Mutating a minibinder against a bacterial PemK-like protein

The target is a bacterial PemK-like protein: MRKYEAGTVVEVVFPFEEENASKRRPALVLSDDGGATLIVTKITSRNKGRRWDVCIKRDQFNGLSVDSFVQVDRVIKLSRDKVCDLIPRGSVGPLQLAVIMEKIREFKELSADKTGKSG

The starting binder is: DDEDDILFDIFYYILRRLLRERGYYGRDNERELRDFFRSIAKRFGFSDRFQRRYWRRFMRRLRAA

Backbone model:
Amino acid sequence: MRKYEAGTVVEVVFPFEEENASKRRPALVLSDDGGATLIVTKITSRNKGRRWDVCIKRDQFNGLSVDSFVQVDRVIKLSRDKVCDLIPRGSVGPLQLAVIMEKIREFKELSADKTGKSG
Amino acid sequence: DDEDDILFDIFYYILRRLLRERGYYGRDNERELRDFFRSIAKRFGFSDRFQRRYWRRFMRRLRAA
Repeated sequence: MRKYEAGTVVEVVFPFEEENASKRRPALVLSDDGGATLIVTKITSRNKGRRWDVCIKRDQFNGLSVDSFVQVDRVIKLSRDKVCDLIPRGSVGPLQLAVIMEKIREFKELSADKTGKSG
Repeated sequence: DDEDDILFDIFYYILRRLLRERGYYGRDNERELRDFFRSIAKRFGFSDRFQRRYWRRFMRRLRAA
């Protein structure tokens, strides 16, 4: 079974109907244990200045067609059959992964504060 | 928890990449690998609890690669 490493850029069919559920979009693989689902986050080309967006400049390795933004606050569990192609578009480098990881940690800490009502 | 597992998956990939760049091919010296793991984890702000939880998983995954 094909297993994508963290940082792999894949093309996916987005699972919800907010814009158009059939549209293909790039997504960043955060975790893949080889099972039926993988953990991804959405990549968008729109710069909305969101606190939780991490800019990724396109390059020859990541397969992005334009400079884009990883939305670290929109982590989803995705069925593997929603990945459009076996061969991924590319991957991001370790420096960019470190930036993304730091933002995920920051978001997690702030989200735990907001949802820690029981404690 | 699930979110820490995601962070560890990203962290593992970064560590493996750094090990290759430093020439740490086929590392079996557990003490050197632990010092490296802890040093980089501290640089990225990972807690002592995170480090204790994932150190063994790091070694297992590295040896299986």

All structures and outcomes here are computed, so each change in binding is a prediction rather than a measurement.

Q: In round 1, what follows from mutating the binder's Glu3 to Met and Ile6 to Val in helix 1, and Phe46 to Asn in a loop?

A: Predicted binding is essentially unchanged, so the starting design remains the running best. Met3 keeps contact with target Lys108 and adds Val75 and Ile104, while Val6 still meets target Leu30 and Ile39. Position 46 trades packing against target Met101 and Arg105 for a hydrogen bond to that arginine. Gains and losses may cancel.

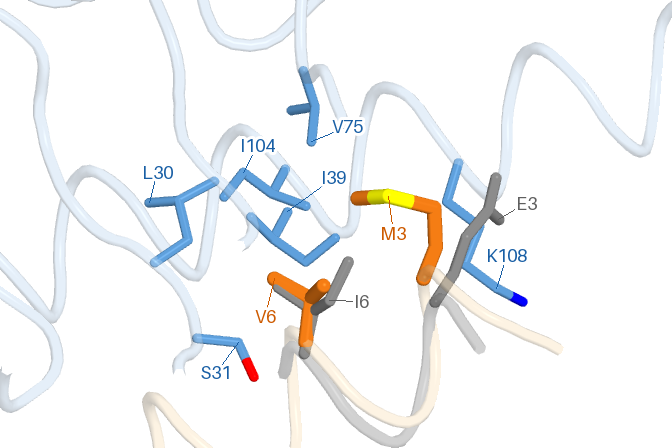
Ile6 to Val and Glu3 to Met, with old side chains gray, new ones orange, and target residues including Leu30, Ile39 and Lys108 blue. Only one of the repeated predictions is pictured each time, with dashes for its possible hydrogen bonds; the discussion ignores those that don't recur across predictions.

Q: What about Phe44 to Asp, in the binder's helix 2?

A: Predicted binding is greatly reduced, and the mutation is dropped. Phe44 lies against target Ala98, Met101 and Glu102, with a backbone hydrogen bond to Arg105. The variant cannot be placed reliably, plausibly because aspartate removes hydrophobic cover and brings negative charge near target Glu102.

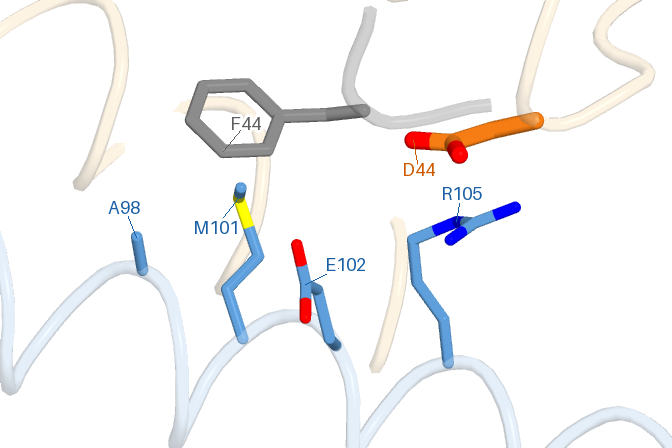
Phe44 to Asp, laid onto the earlier pose, with target Ala98, Met101, Glu102 and Arg105.

Q: How does Leu7 to Phe, in helix 1, fare?

A: It is predicted to diminish binding, so Leu7 stays. The ring keeps leucine's contacts with target Ile104 and Arg105 and adds Met101. However, the salt bridge to target Lys108 passes from binder Asp4 to Glu3, and binder Gly45 loses its backbone hydrogen bond to target Arg105, which may outweigh the extra packing.

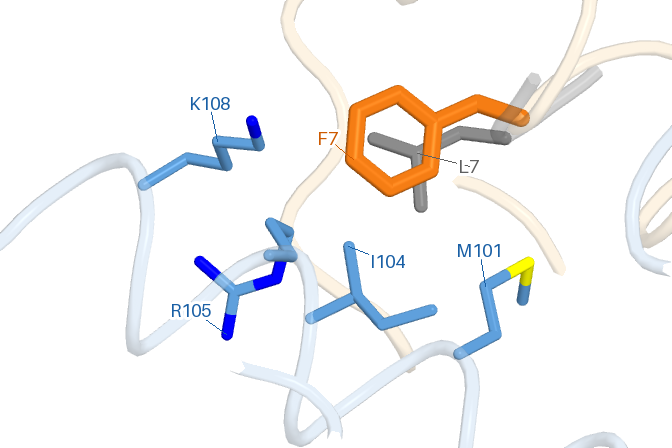
Leu7 to Phe, with target Met101, Ile104, Arg105 and Lys108.

Q: Round 4 changes Ile10 to Met, one turn along the helix. What happens?

A: Predicted binding is improved, making this the running best. Ile10 touches target Leu30, Leu97 and Met101, and methionine also reaches Ile100 and Ile104. Its longer, flexible side chain probably fits this hydrophobic patch better.

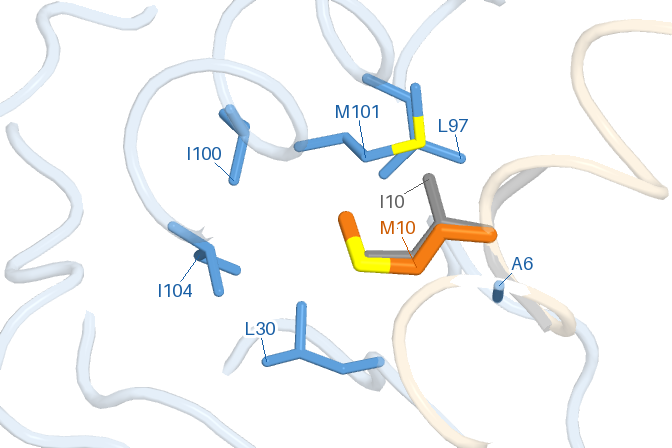
Ile10 to Met, with target Leu30, Leu97, Ile100, Met101 and Ile104.

Q: With Met10 in place, what does Leu7 to Tyr do?

A: It is predicted to boost binding and is carried forward. Like leucine, tyrosine rests against target Ile104 and Arg105. Binder Asp4 loses its salt bridge to target Lys108, while binder Met10 and Phe11 lose touch with target Ile100 and Met101, respectively. These contacts do not explain the gain. The contrast with phenylalanine could reflect the hydroxyl group or the new neighbour, Met10.

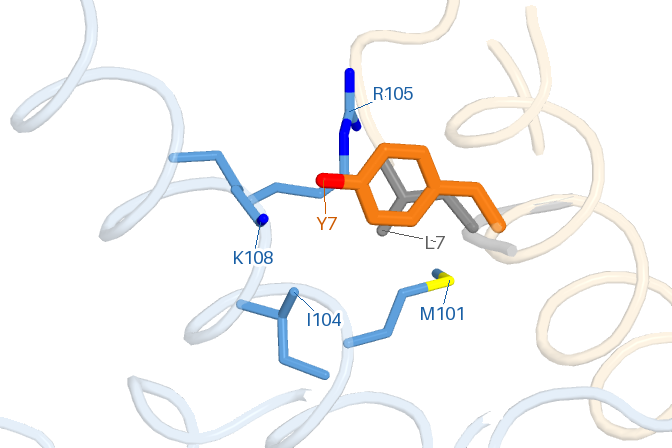
Leu7 to Tyr, with target Met101, Ile104, Arg105 and Lys108.

Q: What comes of Asp9 to Asn, also in helix 1?

A: Predicted binding falls sharply, so Asp9 stays. Aspartate touches and hydrogen-bonds to target Ser31, whereas the variant has no dependable bound arrangement. The two side chains are similar in size, suggesting that the charged carboxylate is the better partner for the serine hydroxyl.

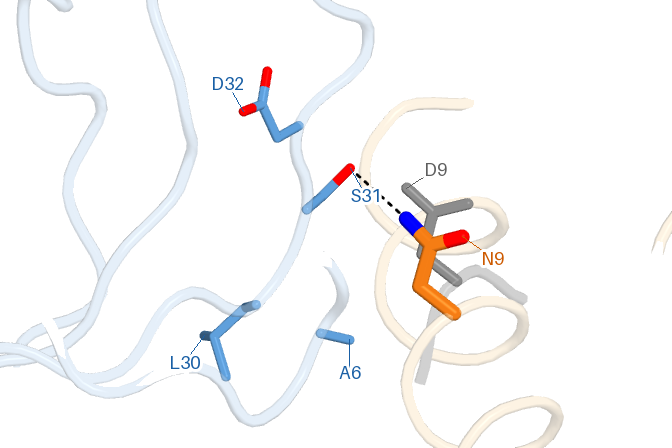
Asp9 to Asn, with target Leu30, Ser31 and Asp32.

Q: Round 7 combines Ile6 to His, Tyr7 to Thr and Arg16 to Tyr along helix 1. What is the result?

A: Predicted binding is much weaker, and none is kept. Previously, Ile6 meets target Ser31 and Ile39, Tyr7 meets target Ile104 and Arg105, and Arg16 forms a salt bridge with target Glu5. The variant's placement is uncertain. Lost packing and lost charge pairing could both contribute.

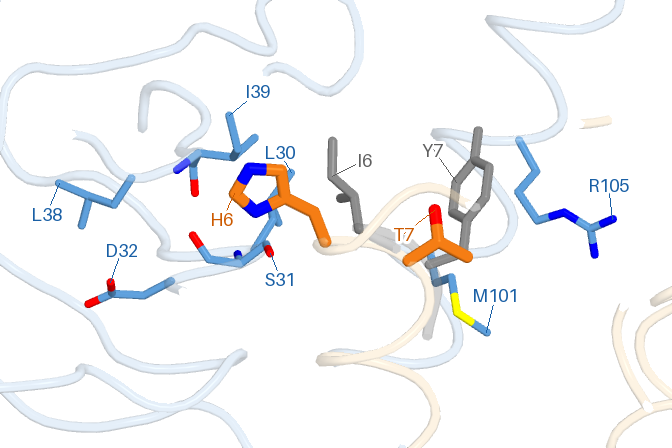
Ile6 to His and Tyr7 to Thr, laid onto the earlier pose, with target Ser31, Ile39 and Arg105.

Q: What if Gly45, in the loop after helix 2, changes to Ala?

A: Predicted binding is greatly reduced, and glycine stays. The contacts do not show why: the backbone hydrogen bond to target Arg105 survives, and binder Asp2, Ile6 and Asp9 even gain interactions with target Lys77, Leu30 and Asp32, respectively. The loop may need a backbone shape that glycine adopts most easily.

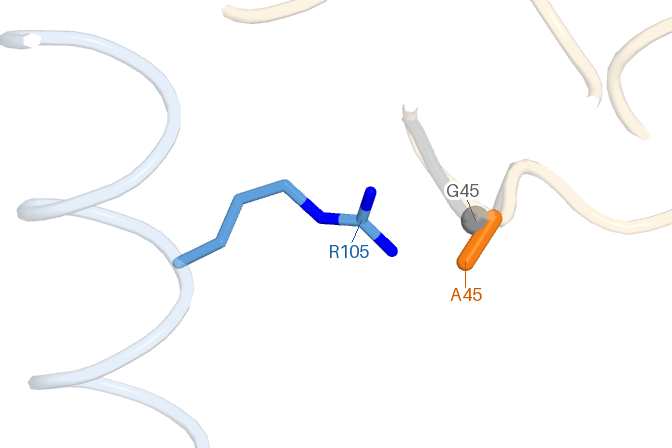
Gly45 to Ala, with target Arg105.

Q: How do Asp2 to Glu and Arg17 to Ser in helix 1 fare alongside Met59 to Leu in helix 3?

A: Together they improve predicted binding, and all join the running best. Positions 2 and 59 have no lasting target contact before or after, and Ser17 touches target Pro94 as arginine does. Nearby, binder Tyr13 exchanges contact with target Ala6 for Pro94. That shift may help, but no single mutation can be credited.

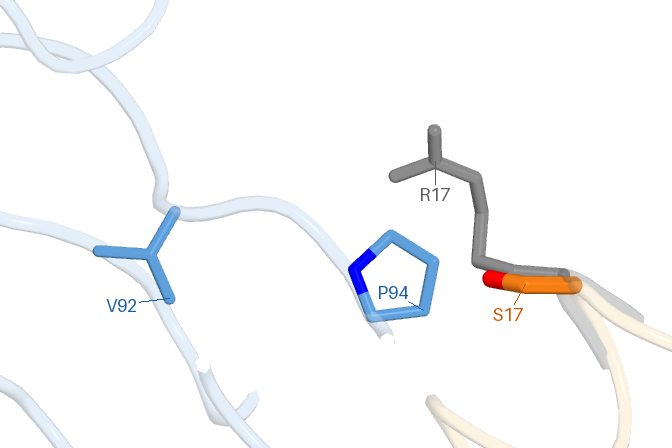
Arg17 to Ser, with target Val92 and Pro94.

Q: Round 10 changes Ser17 to Tyr. What follows?

A: Predicted binding is about the same, so serine stays. Tyrosine keeps target Pro94 and adds Leu95, but binder Tyr13 loses target Glu5 and binder Ile14 loses target Leu97. The ring seems merely to redistribute contact.

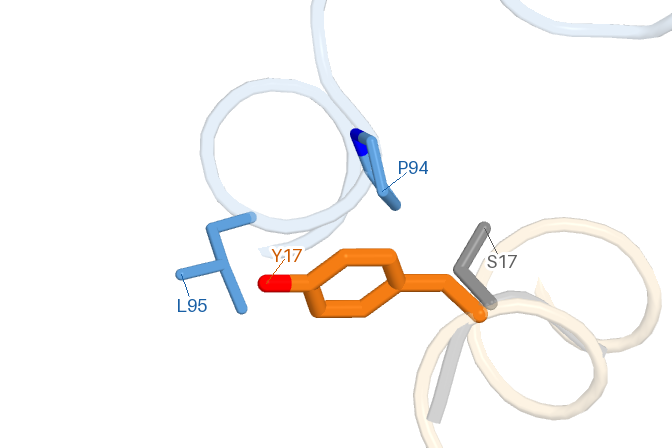
Ser17 to Tyr, with target Pro94 and Leu95.

Q: What about Glu3 to Gln, near the start of helix 1?

A: Predicted binding holds steady, and Glu3 remains. Its salt bridge with target Lys108 gives way to glancing contact with Ile104 and Lys108, so this charge pair probably contributes little.

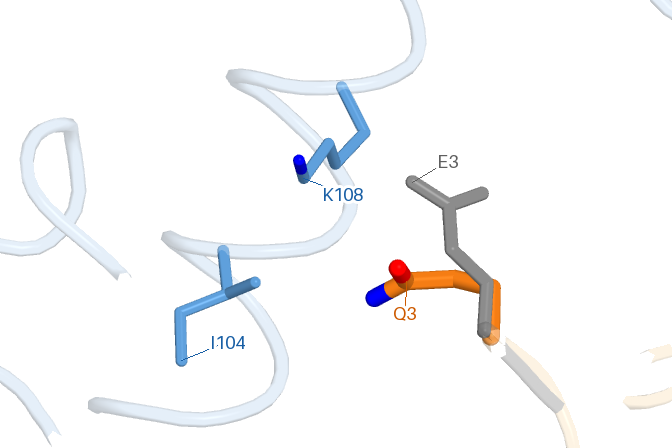
Glu3 to Gln, with target Ile104 and Lys108.

Q: What happens with Ile6 to Val and Glu21 to Met in helix 1, plus Asp28 to Ser in a loop?

A: There is no clear change in predicted binding, and none is adopted. Val6 preserves contact with target Ser31 and Ile39, Met21 newly grazes target Pro94, and position 28 stays off the interface. Binder Glu3 loses its bridge to target Lys108, again without evident cost.

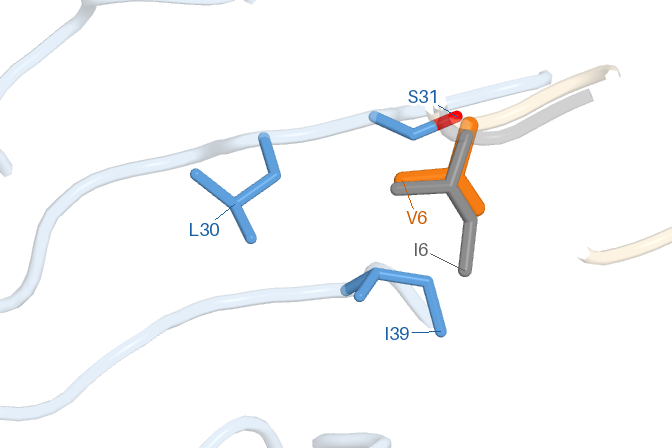
Ile6 to Val, with target Leu30, Ser31 and Ile39.

Q: Round 13 brings Glu2 to Ile and Tyr12 to Arg in helix 1, with Gly45 to Lys in the loop. How does it go?

A: The set is predicted to diminish binding severely and is discarded. Beforehand, Glu2 has no regular partner, Tyr12 only brushes target Glu5, and Gly45 makes its backbone hydrogen bond to target Arg105. The variant gives no trustworthy complex. Losing glycine is a plausible cause, given round 8, but is not isolated here.

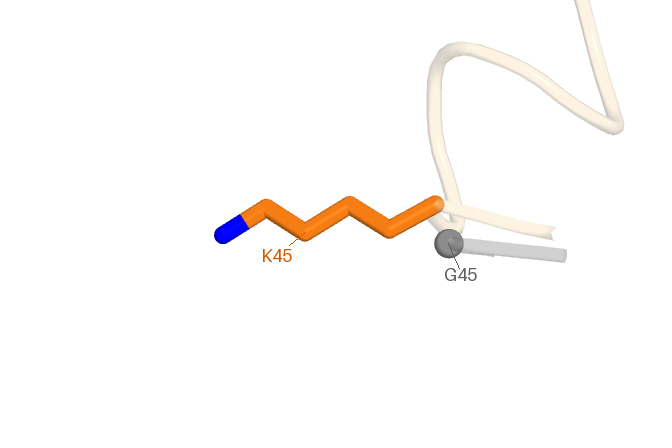
Gly45 to Lys, laid onto the earlier pose, with no target residue near enough to draw.

Q: What does Ala65 to Gln do at the binder's C-terminus?

A: It leaves predicted binding effectively unchanged and is not kept. Neither side chain makes sustained contact with the target.

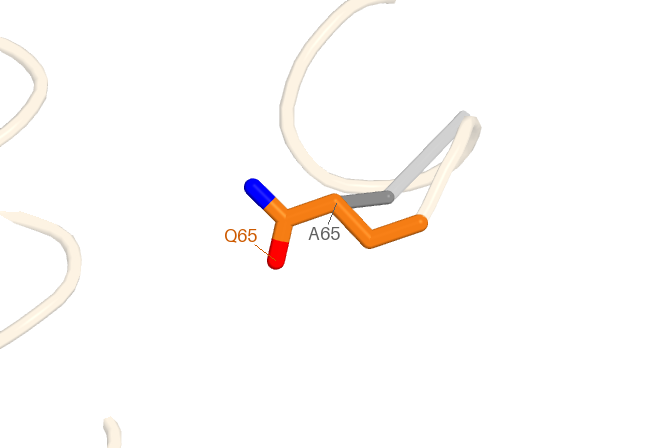
Ala65 to Gln, with no target residue near enough to draw.

Q: And Asp5 to Glu, in helix 1?

A: Predicted binding stays level, so Asp5 remains. Both acids only skim target Ser31, and the extra length appears to offer nothing.

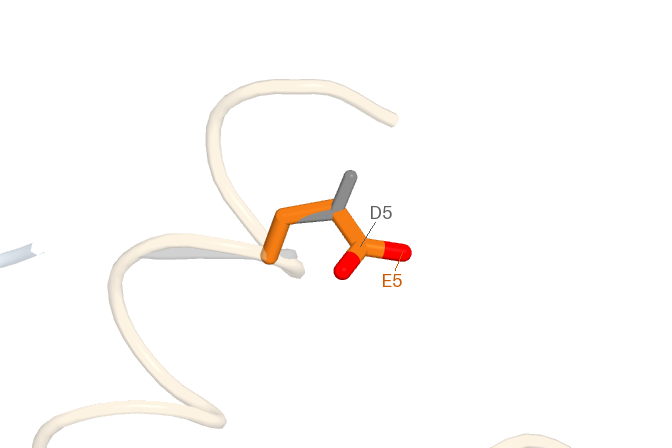
Asp5 to Glu, with no target residue near enough to draw.

Q: Round 16 joins Tyr13 to Gln in helix 1, Phe44 to His in helix 2 and Phe46 to Tyr in the loop. What results?

A: Predicted binding drops steeply, and the running best stands. Tyr13 sits against target Glu5, Pro94 and Leu97 and hydrogen-bonds to the Val92 backbone, while both phenylalanines cover target Met101. The variant cannot be positioned with confidence. More polar side chains probably suit these surfaces poorly, though their separate effects are unknown.

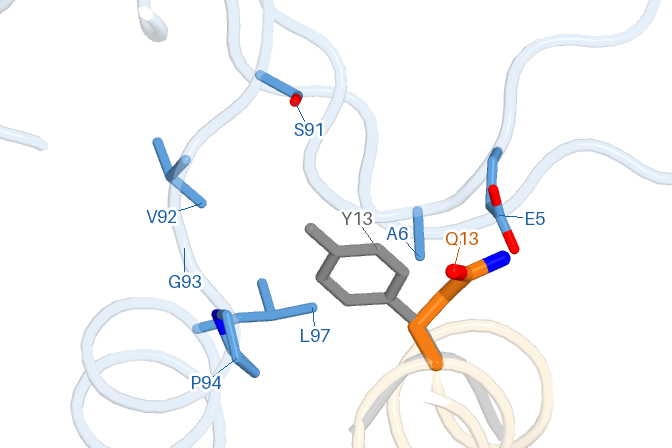
Tyr13 to Gln, laid onto the earlier pose, with target Glu5, Val92, Pro94 and Leu97.

Q: What does Ile6 to Val do alone?

A: Predicted binding is much the same, and isoleucine stays. Both residues contact target Ser31 and Ile39, so the smaller branched side chain seems sufficient.

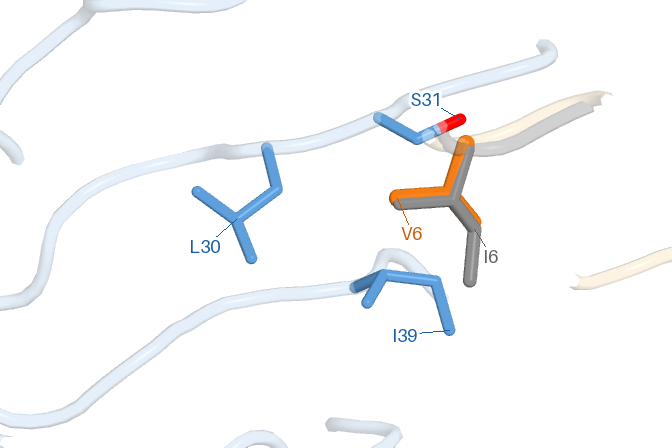
Ile6 to Val, with target Leu30, Ser31 and Ile39.

Q: What follows from Glu2 to Arg, Asp9 to Glu and Ile14 to Ser, all in helix 1?

A: Predicted binding is far weaker, and the set is dropped. Glu2 lies outside the interface, but Asp9 hydrogen-bonds to target Ser31 and Ile14 nestles against target Leu97, Ala98 and Met101. No reliable complex emerges for the variant. A longer acid might misalign that bond, and serine would give up hydrophobic packing, but the effects cannot be separated.

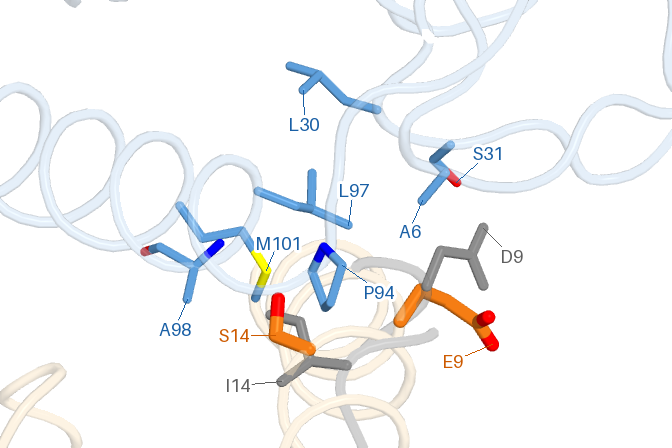
Ile14 to Ser and Asp9 to Glu, with target Ser31, Leu97, Ala98 and Met101.

The overall best comes from round 9 and carries Asp2 to Glu, Leu7 to Tyr, Ile10 to Met, Arg17 to Ser and Met59 to Leu. Its interface is confidently modelled, and its predicted binding is greatly improved over the start: DEEDDIYFDMFYYILRSLLRERGYYGRDNERELRDFFRSIAKRFGFSDRFQRRYWRRFLRRLRAA

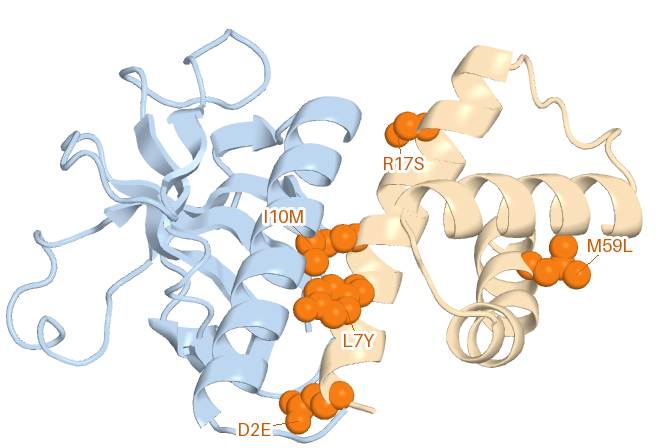
The final complex, with the target pale blue, the binder pale orange and the mutated side chains as orange spheres.

The predictions favor hydrophobic cover for target Leu30, Leu97, Ala98, Met101 and Ile104, supplied by binder Met10, Ile14, Phe44 and Phe46. With Met10 present, they prefer tyrosine to leucine at binder position 7, beside target Arg105. Around this core, they favor binder Asp9 facing target Ser31 and glycine at binder position 45. Binder Tyr13 against target Pro94 and binder Arg16 paired with target Glu5 also look worth keeping, although they, like Ile14 and Phe46, are only mutated in combinations.

Binder position 6 accepts isoleucine or valine, and positions 3, 5, 17 and 65 show some latitude. The predictions argue against aspartate at 44, asparagine at 9, a side chain at 45, and making several of the interface aromatics more polar at once.